The target is a DNA-binding MarR family transcriptional regulator from Paeniglutamicibacter.

Target sequence: MEISRVAQQADPATGGVDAMSELRNAVVESRRLVQQVLPVLRASELSLEEWLILDVLAVSEGLSMNEIGTATRASNATLSRHVDALVGRSLAYREVAFDDRRKLVVFLSPRGRALFDSITHNLLTLADSTA

Starting minibinder sequence: SKKAVLAFAKEYLAFLKKLKKFLKKSKIDFDDLIDLVDDYIKFAEKVIKKLEDADDEDDDEEEYARFYRGLIGSVYNLEQALEAAIAKHQ

Structure prediction before any mutation:
């Protein structure tokens, strides 16, 4: 049985359209998987991106912008905006690296640490009650 | 919280395996995306194994929280990669 015979009756690029539809379905599913986290983050006025930045800062002793980007896999343009927002709320701060005056290092502030720990506790508690 | 993280990891793993199957059947070359999905399958499987092997006496909330955050981070990164693939092929 020849499969190519069926293809000549339909748009040969239909597979491409089907692929885009399935990728969009996967985006929707990935968003659904994180839906439970979003209300807790929203109550603390954090985006998912900002929370993930706090997470990588919490397990480190300062990270450059490049290191944060690598660890979170975020683009530099959006990353800078999110770090600025965290600094503006005193949840993170920047310092010039001791060993390289051209290097800016981002640290989790004491306030940022406290908020991050509170969010982590609330997420685990909420997950338990919905499980 | 171990129970909740385990349930999430299992649901995510099922989604990843379904996605991988689709990507491999596609006419479009998704090799980079398939590699990413494979990395996340391995991570989710590791988390599931660790949580299933843990007993209640060794309950380590910080470890479970770290697993949960890692899983959420991978979902976010996967979403970004999926959107990039959509943009590339439209």
């Amino acid at each position: 049985m020849e499969i190519s015979r069926v293809a000549q009756q339909a748009d040969p690029a239909t597979g491409g359209v089907d692929a885009m539809s399935e990728l969009r379905n996967a985006v929707v599913e990935s968003r659904r998987l994180v839906q439970q986290v979003l209300p807790v983050l929203r109550a603390s006025e954090l985006s998912l991106e900002e929370w993930l930045i706090l997470d990588v800062l919490a397990v480190s002793e300062g990270l450059s912008m490049n290191e944060i980007g690598t660890a979170t896999r975020a683009s530099n343009a959006t990353l800078s905006r999110h770090v600025d927002a965290l600094v503006g709320r005193s949840l993170a701060y920047r310092e010039v690296a001791f060993d390289d005056r051209r290097k800016l290092v981002v640290f989790l502030s004491p306030r940022g640490r406290a908020l991050f720990d509170s969010i982590t506790h609330n997420l685990l508690t909420l997950a338990d009650s919905t499980a | 919280s171990k129970k909740a993280v385990l349930a999430f990891a299992k649901e995510y793993l099922a989604f990843l395996k379904k996605l991988k199957k689709f990507l491999k059947k596609s006419k479009i070359d998704f090799d980079d995306l398939i590699d990413l999905v494979d990395d996340y399958i391995k991570f989710a499987e590791k988390v599931i194994k660790k949580l299933e092997d843990a007993d209640d006496e060794d309950d380590d909330e910080e470890e479970y929280a770290r697993f949960y955050r890692g899983l959420i981070g991978s979902v976010y990164n996967l979403e970004q990669a999926l959107e990039a693939a959509i943009a590339k092929h439209q």

Every structure and binding outcome described here comes from computational prediction, not from measurement.

## Round 1

What happens with F67->Y and V75->P, both in the binder's helix 3?

Prediction: Predicted affinity falls sharply, so the starting design remains the reference, the best design so far. Neither residue at 67 makes steady target contact. V75 rests against target S30, L33 and V34, and proline loses S30. Proline inside a helix disrupts backbone hydrogen bonding, making it the likelier culprit, though the substitutions are not tested apart.

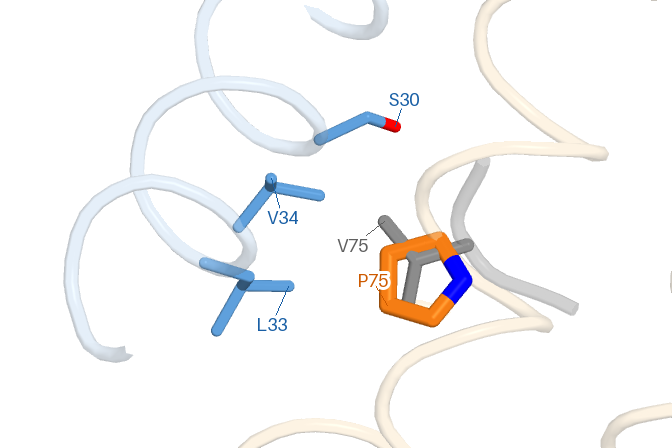
V75->P beside target S30, L33 and V34, with the old side chain gray, the new one orange and target residues blue. Each close-up shows one of several predicted models, with close polar atoms joined by dashes; the text counts only contacts that most of the models share.

## Round 2

What does A4->P do near the start of binder helix 1?

Prediction: It is predicted to be harmless, and the reference stays. Proline keeps alanine's contact with target A127 and adds D128, while binder I72 loses target V34. A helix's first turn generally tolerates proline, which may explain the lack of a penalty.

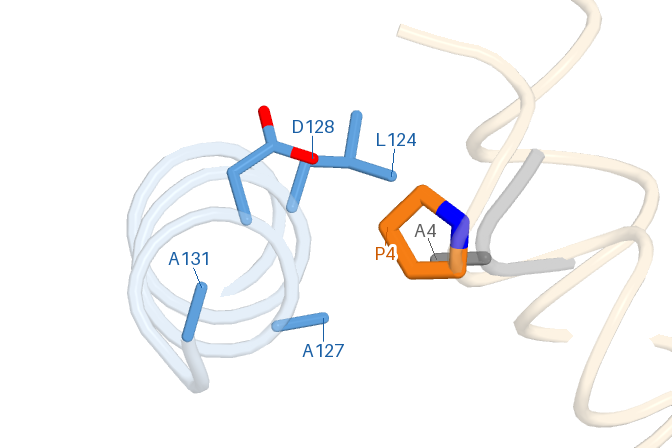
A4->P near target L124, A127 and D128.

## Round 3

How does the binder fare with E83->I in helix 3?

Prediction: Predicted binding is essentially unchanged, and the reference holds. Isoleucine still touches target V27 but gives up glutamate's salt bridge to target R31. That charge pair appears dispensable, or a nonpolar neighbour for V27 makes up for it.

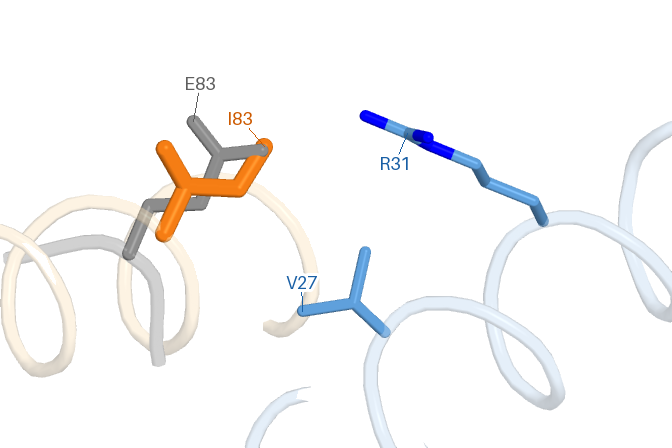
E83->I with target V27 and R31.

## Round 4

What follows from V75->N and L82->F in binder helix 3?

Prediction: The result is a large predicted loss, and both are dropped. N75 hydrogen-bonds to target S30 and keeps V34 but loses L33. F82 meets target A26 and V27, as leucine does. The new hydrogen bonds may not repay placing an amide in a largely nonpolar patch, or the ring at 82 may be too bulky.

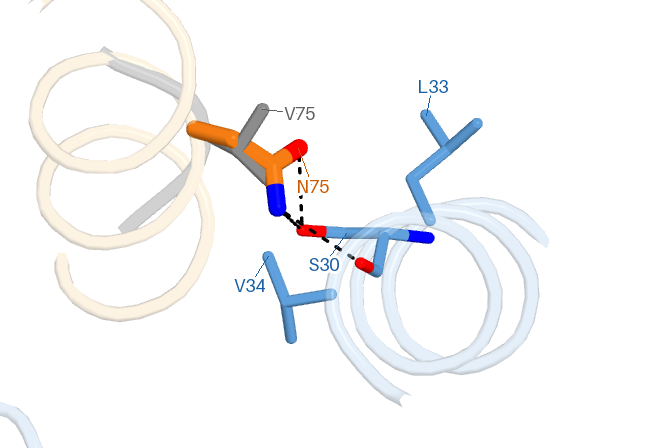
V75->N with target S30, L33 and V34.

## Round 5

What about E83->L with I86->L, toward the end of binder helix 3?

Prediction: Predicted affinity stays about level, so neither is kept. L83 retains target V27 without the salt bridge to R31, echoing round 3. L86 keeps target L23 and R24 and also reaches M20. Both sites seem to accept either leucine or isoleucine.

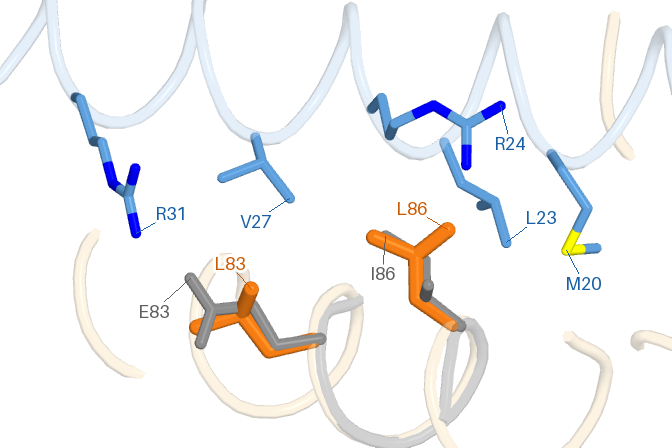
E83->L and I86->L with target M20, L23, R24, V27 and R31.

## Round 6

What is the effect of F15->I in binder helix 1 and N77->A in helix 3?

Prediction: Predicted binding is improved, and this design becomes the reference. F15 spans target A26, E29 and L33, whereas isoleucine touches only E29, and binder K18 now forms a salt bridge with E29. A77 keeps asparagine's contact with target R73. The smaller residue at 15 may make room for the charge pair, and alanine favors a helix more than asparagine does, but neither can be credited alone.

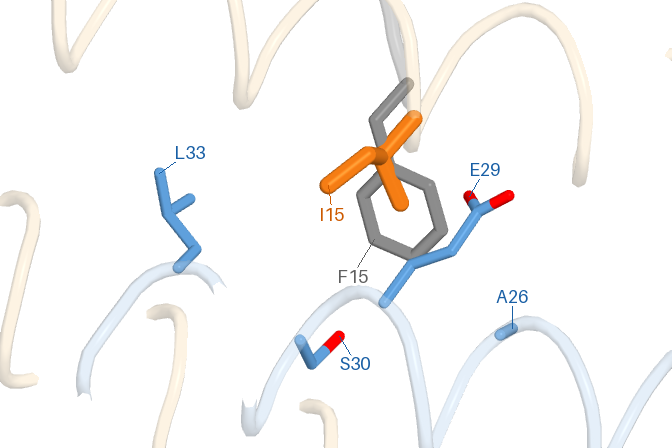
F15->I with target A26, E29, S30 and L33.

## Round 7

How do I28->F, in a binder loop, and Y76->A, in helix 3, work out?

Prediction: Together they are predicted to be very harmful, and the round 6 reference stands. F28 settles against target A19 and M20, which isoleucine only grazes. A76 still touches target L48 and L52 but loses E49. Removing tyrosine's ring probably leaves this patch poorly filled, although F28 could share the blame.

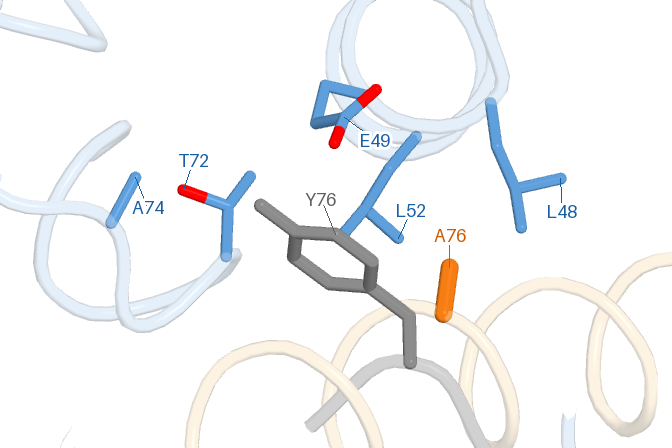
Y76->A with target L48, E49 and L52.

## Round 8

What does A65->F do in binder helix 3?

Prediction: Predicted affinity decreases, so alanine stays. In the reference, A65 only brushes target T120 and L124, while phenylalanine lies against both. Closer contact does not help here, perhaps because the space is too tight for a ring.

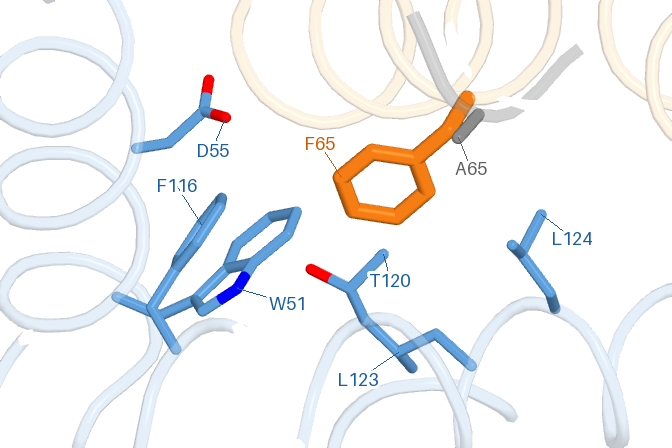
A65->F near target F116, T120, L123 and L124.

## Round 9

How does I72->M, also in binder helix 3, compare with the reference?

Prediction: Predicted affinity is much lower, and the substitution is discarded. I72 touches target V37 and W51, whereas methionine touches V34 and V37. Both side chains are nonpolar, so shape is the likely issue: compact, branched isoleucine may fit this site better than a long, flexible chain.

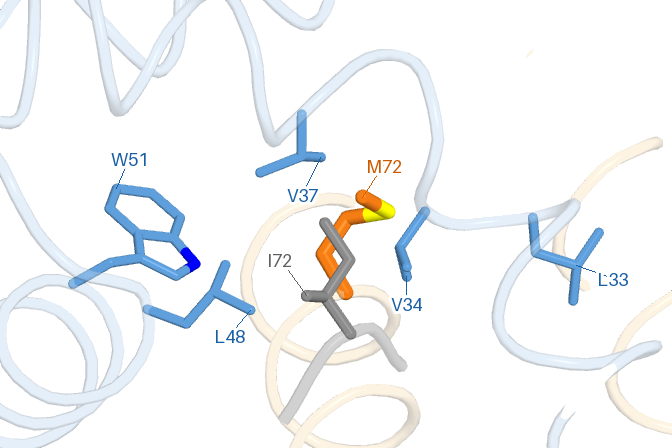
I72->M among target V34, V37 and W51.

## Round 10

What comes of the reversal I15->F in binder helix 1, paired with V75->A in helix 3?

Prediction: The pair gives a predicted loss and is not carried forward. F15 contacts target A26 and S30 as well as E29, but the salt bridge from binder K18 to E29 disappears. A75 scarcely reaches target S30 and V34, which valine covers. Either the missing charge pair or the thinner packing could be responsible.

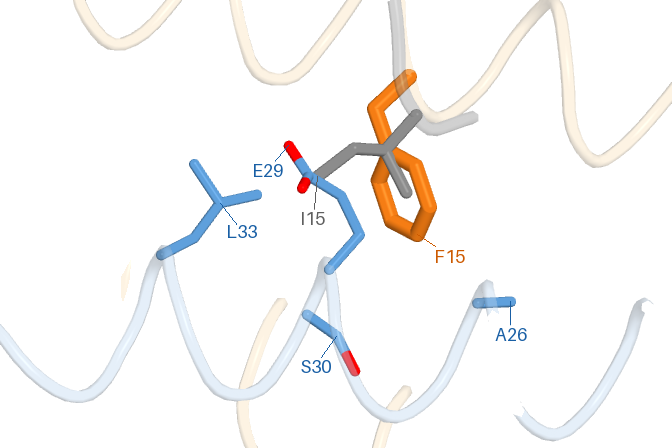
I15->F with target A26, E29, S30 and L33.

## Round 11

What happens with I28->Q in the binder loop and L78->N in helix 3?

Prediction: Predicted binding is reduced, leaving the reference in place. Like isoleucine, Q28 only skims target G16, A19 and M20, and N78 loses leucine's faint contact with target S30. Such small interface changes explain little. Making these nonpolar residues polar may instead weaken the binder's own fold.

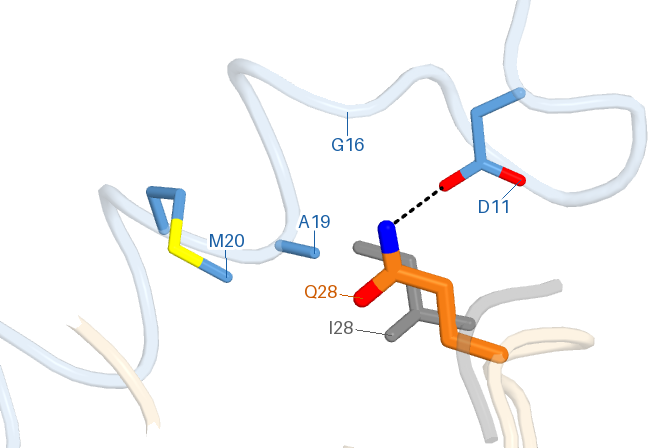
I28->Q near target G16, A19 and M20.

## Round 12

What does A4->P in binder helix 1 do when made on the round 6 reference?

Prediction: Predicted affinity increases, and the design becomes the new reference. Proline touches target L124 as well as A127, plausibly a good nonpolar match for its ring. Elsewhere, binder E11 gains a hydrogen bond to target Q36 and binder Y68 meets target V37. Binder I72 loses target W51, so that loss alone is unlikely to explain round 9. Since A4->P is neutral in round 2, its value seems to depend on the surrounding design.

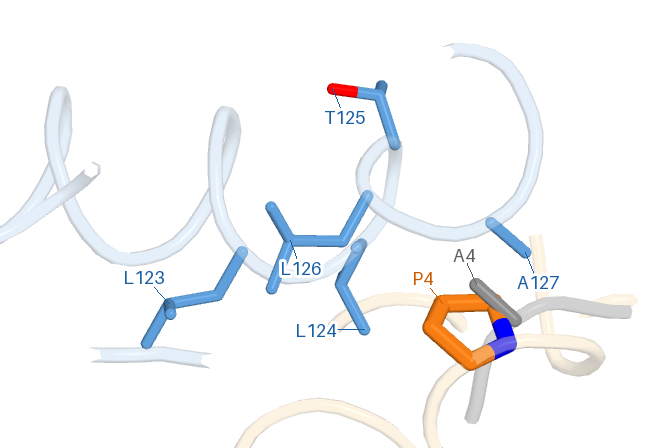
A4->P near target L123, L124 and A127.

## Round 13

What is the outcome of D31->I in binder helix 2?

Prediction: Predicted binding is about the same, and D31 is retained. Neither side chain has a lasting contact with the target, which probably explains why trading a charge for a nonpolar group matters so little.

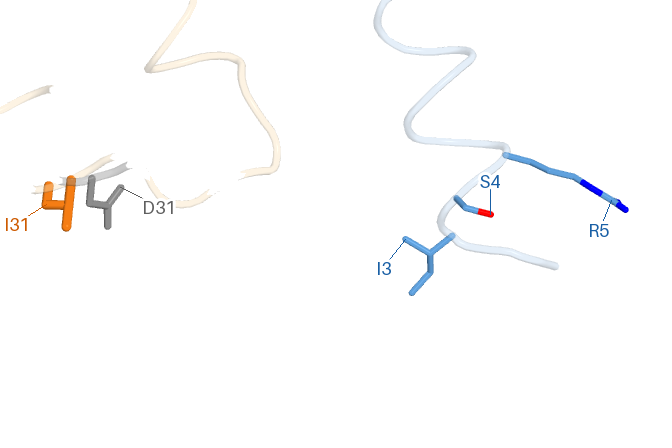
D31->I with target I3, S4 and R5.

## Round 14

How does the binder respond to Y12->W in helix 1 and V75->Y in helix 3?

Prediction: Predicted affinity is lower, and both are set aside. W12 touches target L33 just as tyrosine does. Y75 keeps target S30 and V34 and extends to R31 and L48, while binder E11 loses its hydrogen bond to target Q36. Either larger ring may nudge the binder from its preferred position.

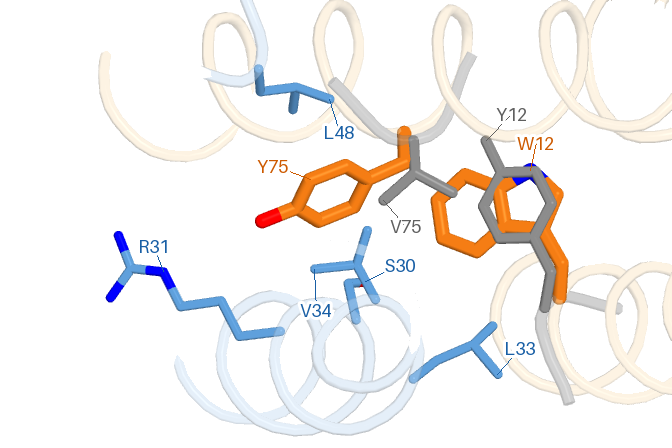
Y12->W and V75->Y with target S30, R31, L33, V34 and L48.

## Round 15

What results from Y12->S in binder helix 1 and A65->R in helix 3?

Prediction: The combination is predicted to be harmful, so the reference is kept. Serine nearly loses tyrosine's contact with target L33. R65 reaches target F116 and T120 but forms no salt bridge. Uncovering L33 may be costly, and bulk at 65 may again be unwelcome, as in round 8.

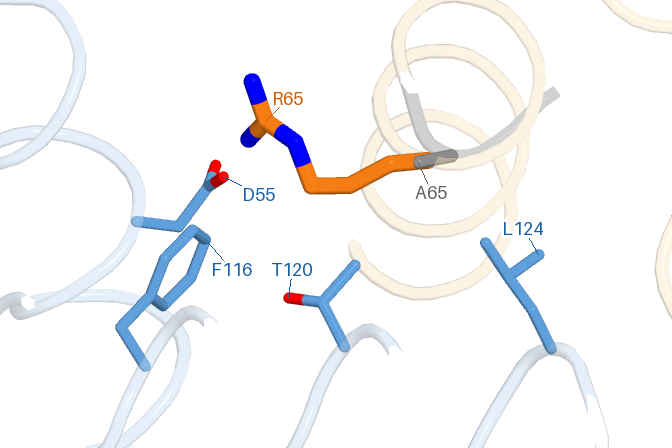
A65->R near target D55, F116, T120 and L124.

## Round 16

What does the charge reversal E79->R do in binder helix 3?

Prediction: It is predicted to be harmless but is not adopted. E79 touches target V27 and forms a salt bridge with R31. Arginine instead lies against target S30, with its positive charge close to R31. Tolerance of this swap suggests that the salt bridge contributes little.

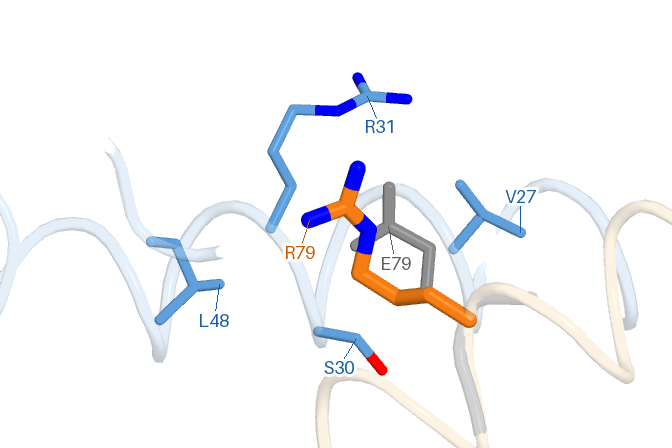
E79->R with target V27, S30 and R31.

## Round 17

What happens when E79->Q and E83->L are combined in binder helix 3?

Prediction: There is a predicted gain, and this design takes over as the reference. Both salt bridges to target R31 vanish. Q79 hydrogen-bonds to target S30, and L83 keeps the contact with target V27. A neutral polar group beside serine and a nonpolar one beside valine may suit this surface better than charges. The neutral results at 83 in rounds 3 and 5 hint at a role for Q79, but it is never tested alone.

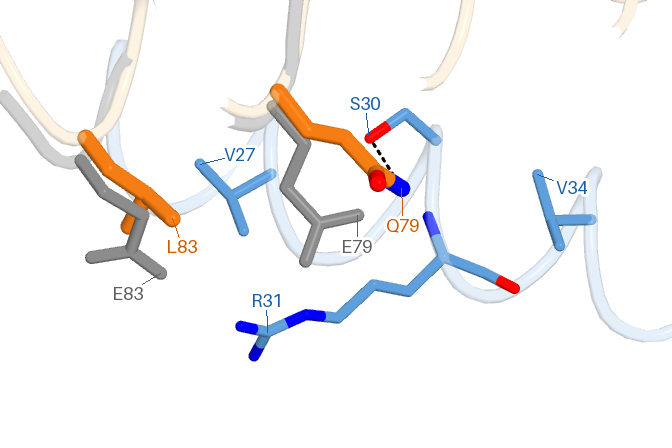
E79->Q and E83->L with target V27, S30 and R31.

## Round 18

How does P4->F fare at the start of binder helix 1?

Prediction: Predicted binding is reduced, and proline stays. Phenylalanine keeps target A127 but trades L124 for Q36. Binder E11 exchanges its hydrogen bond to Q36 for a salt bridge to target R32, and binder Y68 loses target V37 and L123. The large ring appears to disturb the packing around it.

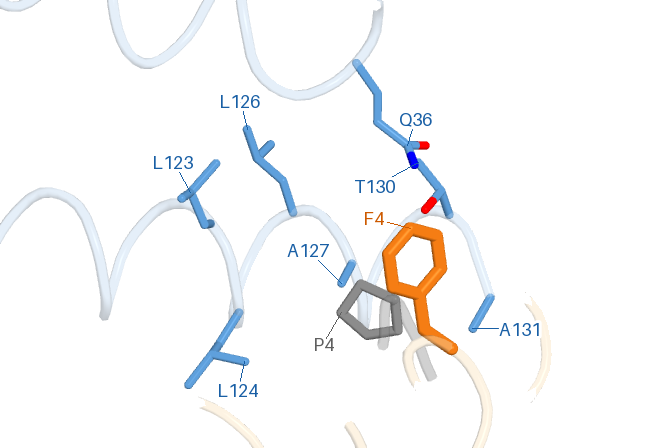
P4->F near target Q36, L123, L124 and A127.

## Round 19

What is the effect of K27->E in a binder loop?

Prediction: Predicted affinity hardly moves, and the reference stands. Neither lysine nor glutamate steadily touches the target, so the charge here seems unimportant.

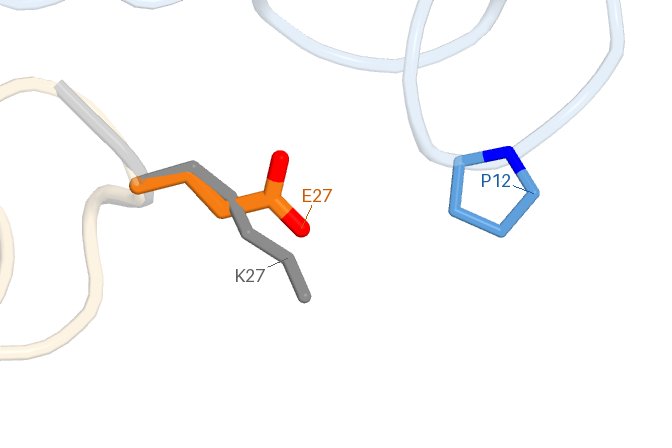
K27->E with target P12.

## What the predictions favor

The best design overall is that of round 17, carrying A4->P, F15->I, N77->A, E79->Q and E83->L. Its predicted binding is far better than the starting design's, and its interface is modelled with confidence.

Final sequence: SKKPVLAFAKEYLAILKKLKKFLKKSKIDFDDLIDLVDDYIKFAEKVIKKLEDADDEDDDEEEYARFYRGLIGSVYALQQALLAAIAKHQ

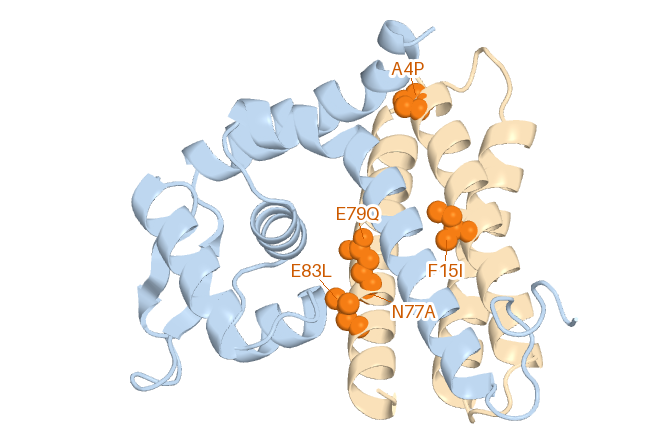
The whole final complex, with the target pale blue, the binder pale orange and side chains that differ from the start as orange spheres.

The predictions favor closely fitted nonpolar side chains along binder helix 3. The clearest case is isoleucine at 72, against target V37. Valine at 75, against target S30 and V34, and tyrosine at 76, against target L48, E49 and L52, also look important, although their replacements always come with a second substitution. Binder L82, L83 and I86 extend this strip over target A26, V27 and L23.

In binder helix 1, the predictions favor proline at 4 beside target L124 and A127, tyrosine at 12 on target L33, and isoleucine at 15, with K18 paired to target E29. Elsewhere, the best design has alanine at binder 77 beside target R73 and neutral glutamine at 79 hydrogen-bonding to target S30. Binder R69 keeps its salt bridge to target D55, though it is never varied. Salt bridges to target R31 appear unnecessary.

The predictions argue against bulky residues at binder 4 and 65 and methionine at 72. Less certainly, they discourage replacing V75, shrinking Y12 or Y76, and making I28 and L78 polar. Additional contacts do not by themselves raise predicted affinity, and the side chain's fit seems to matter more.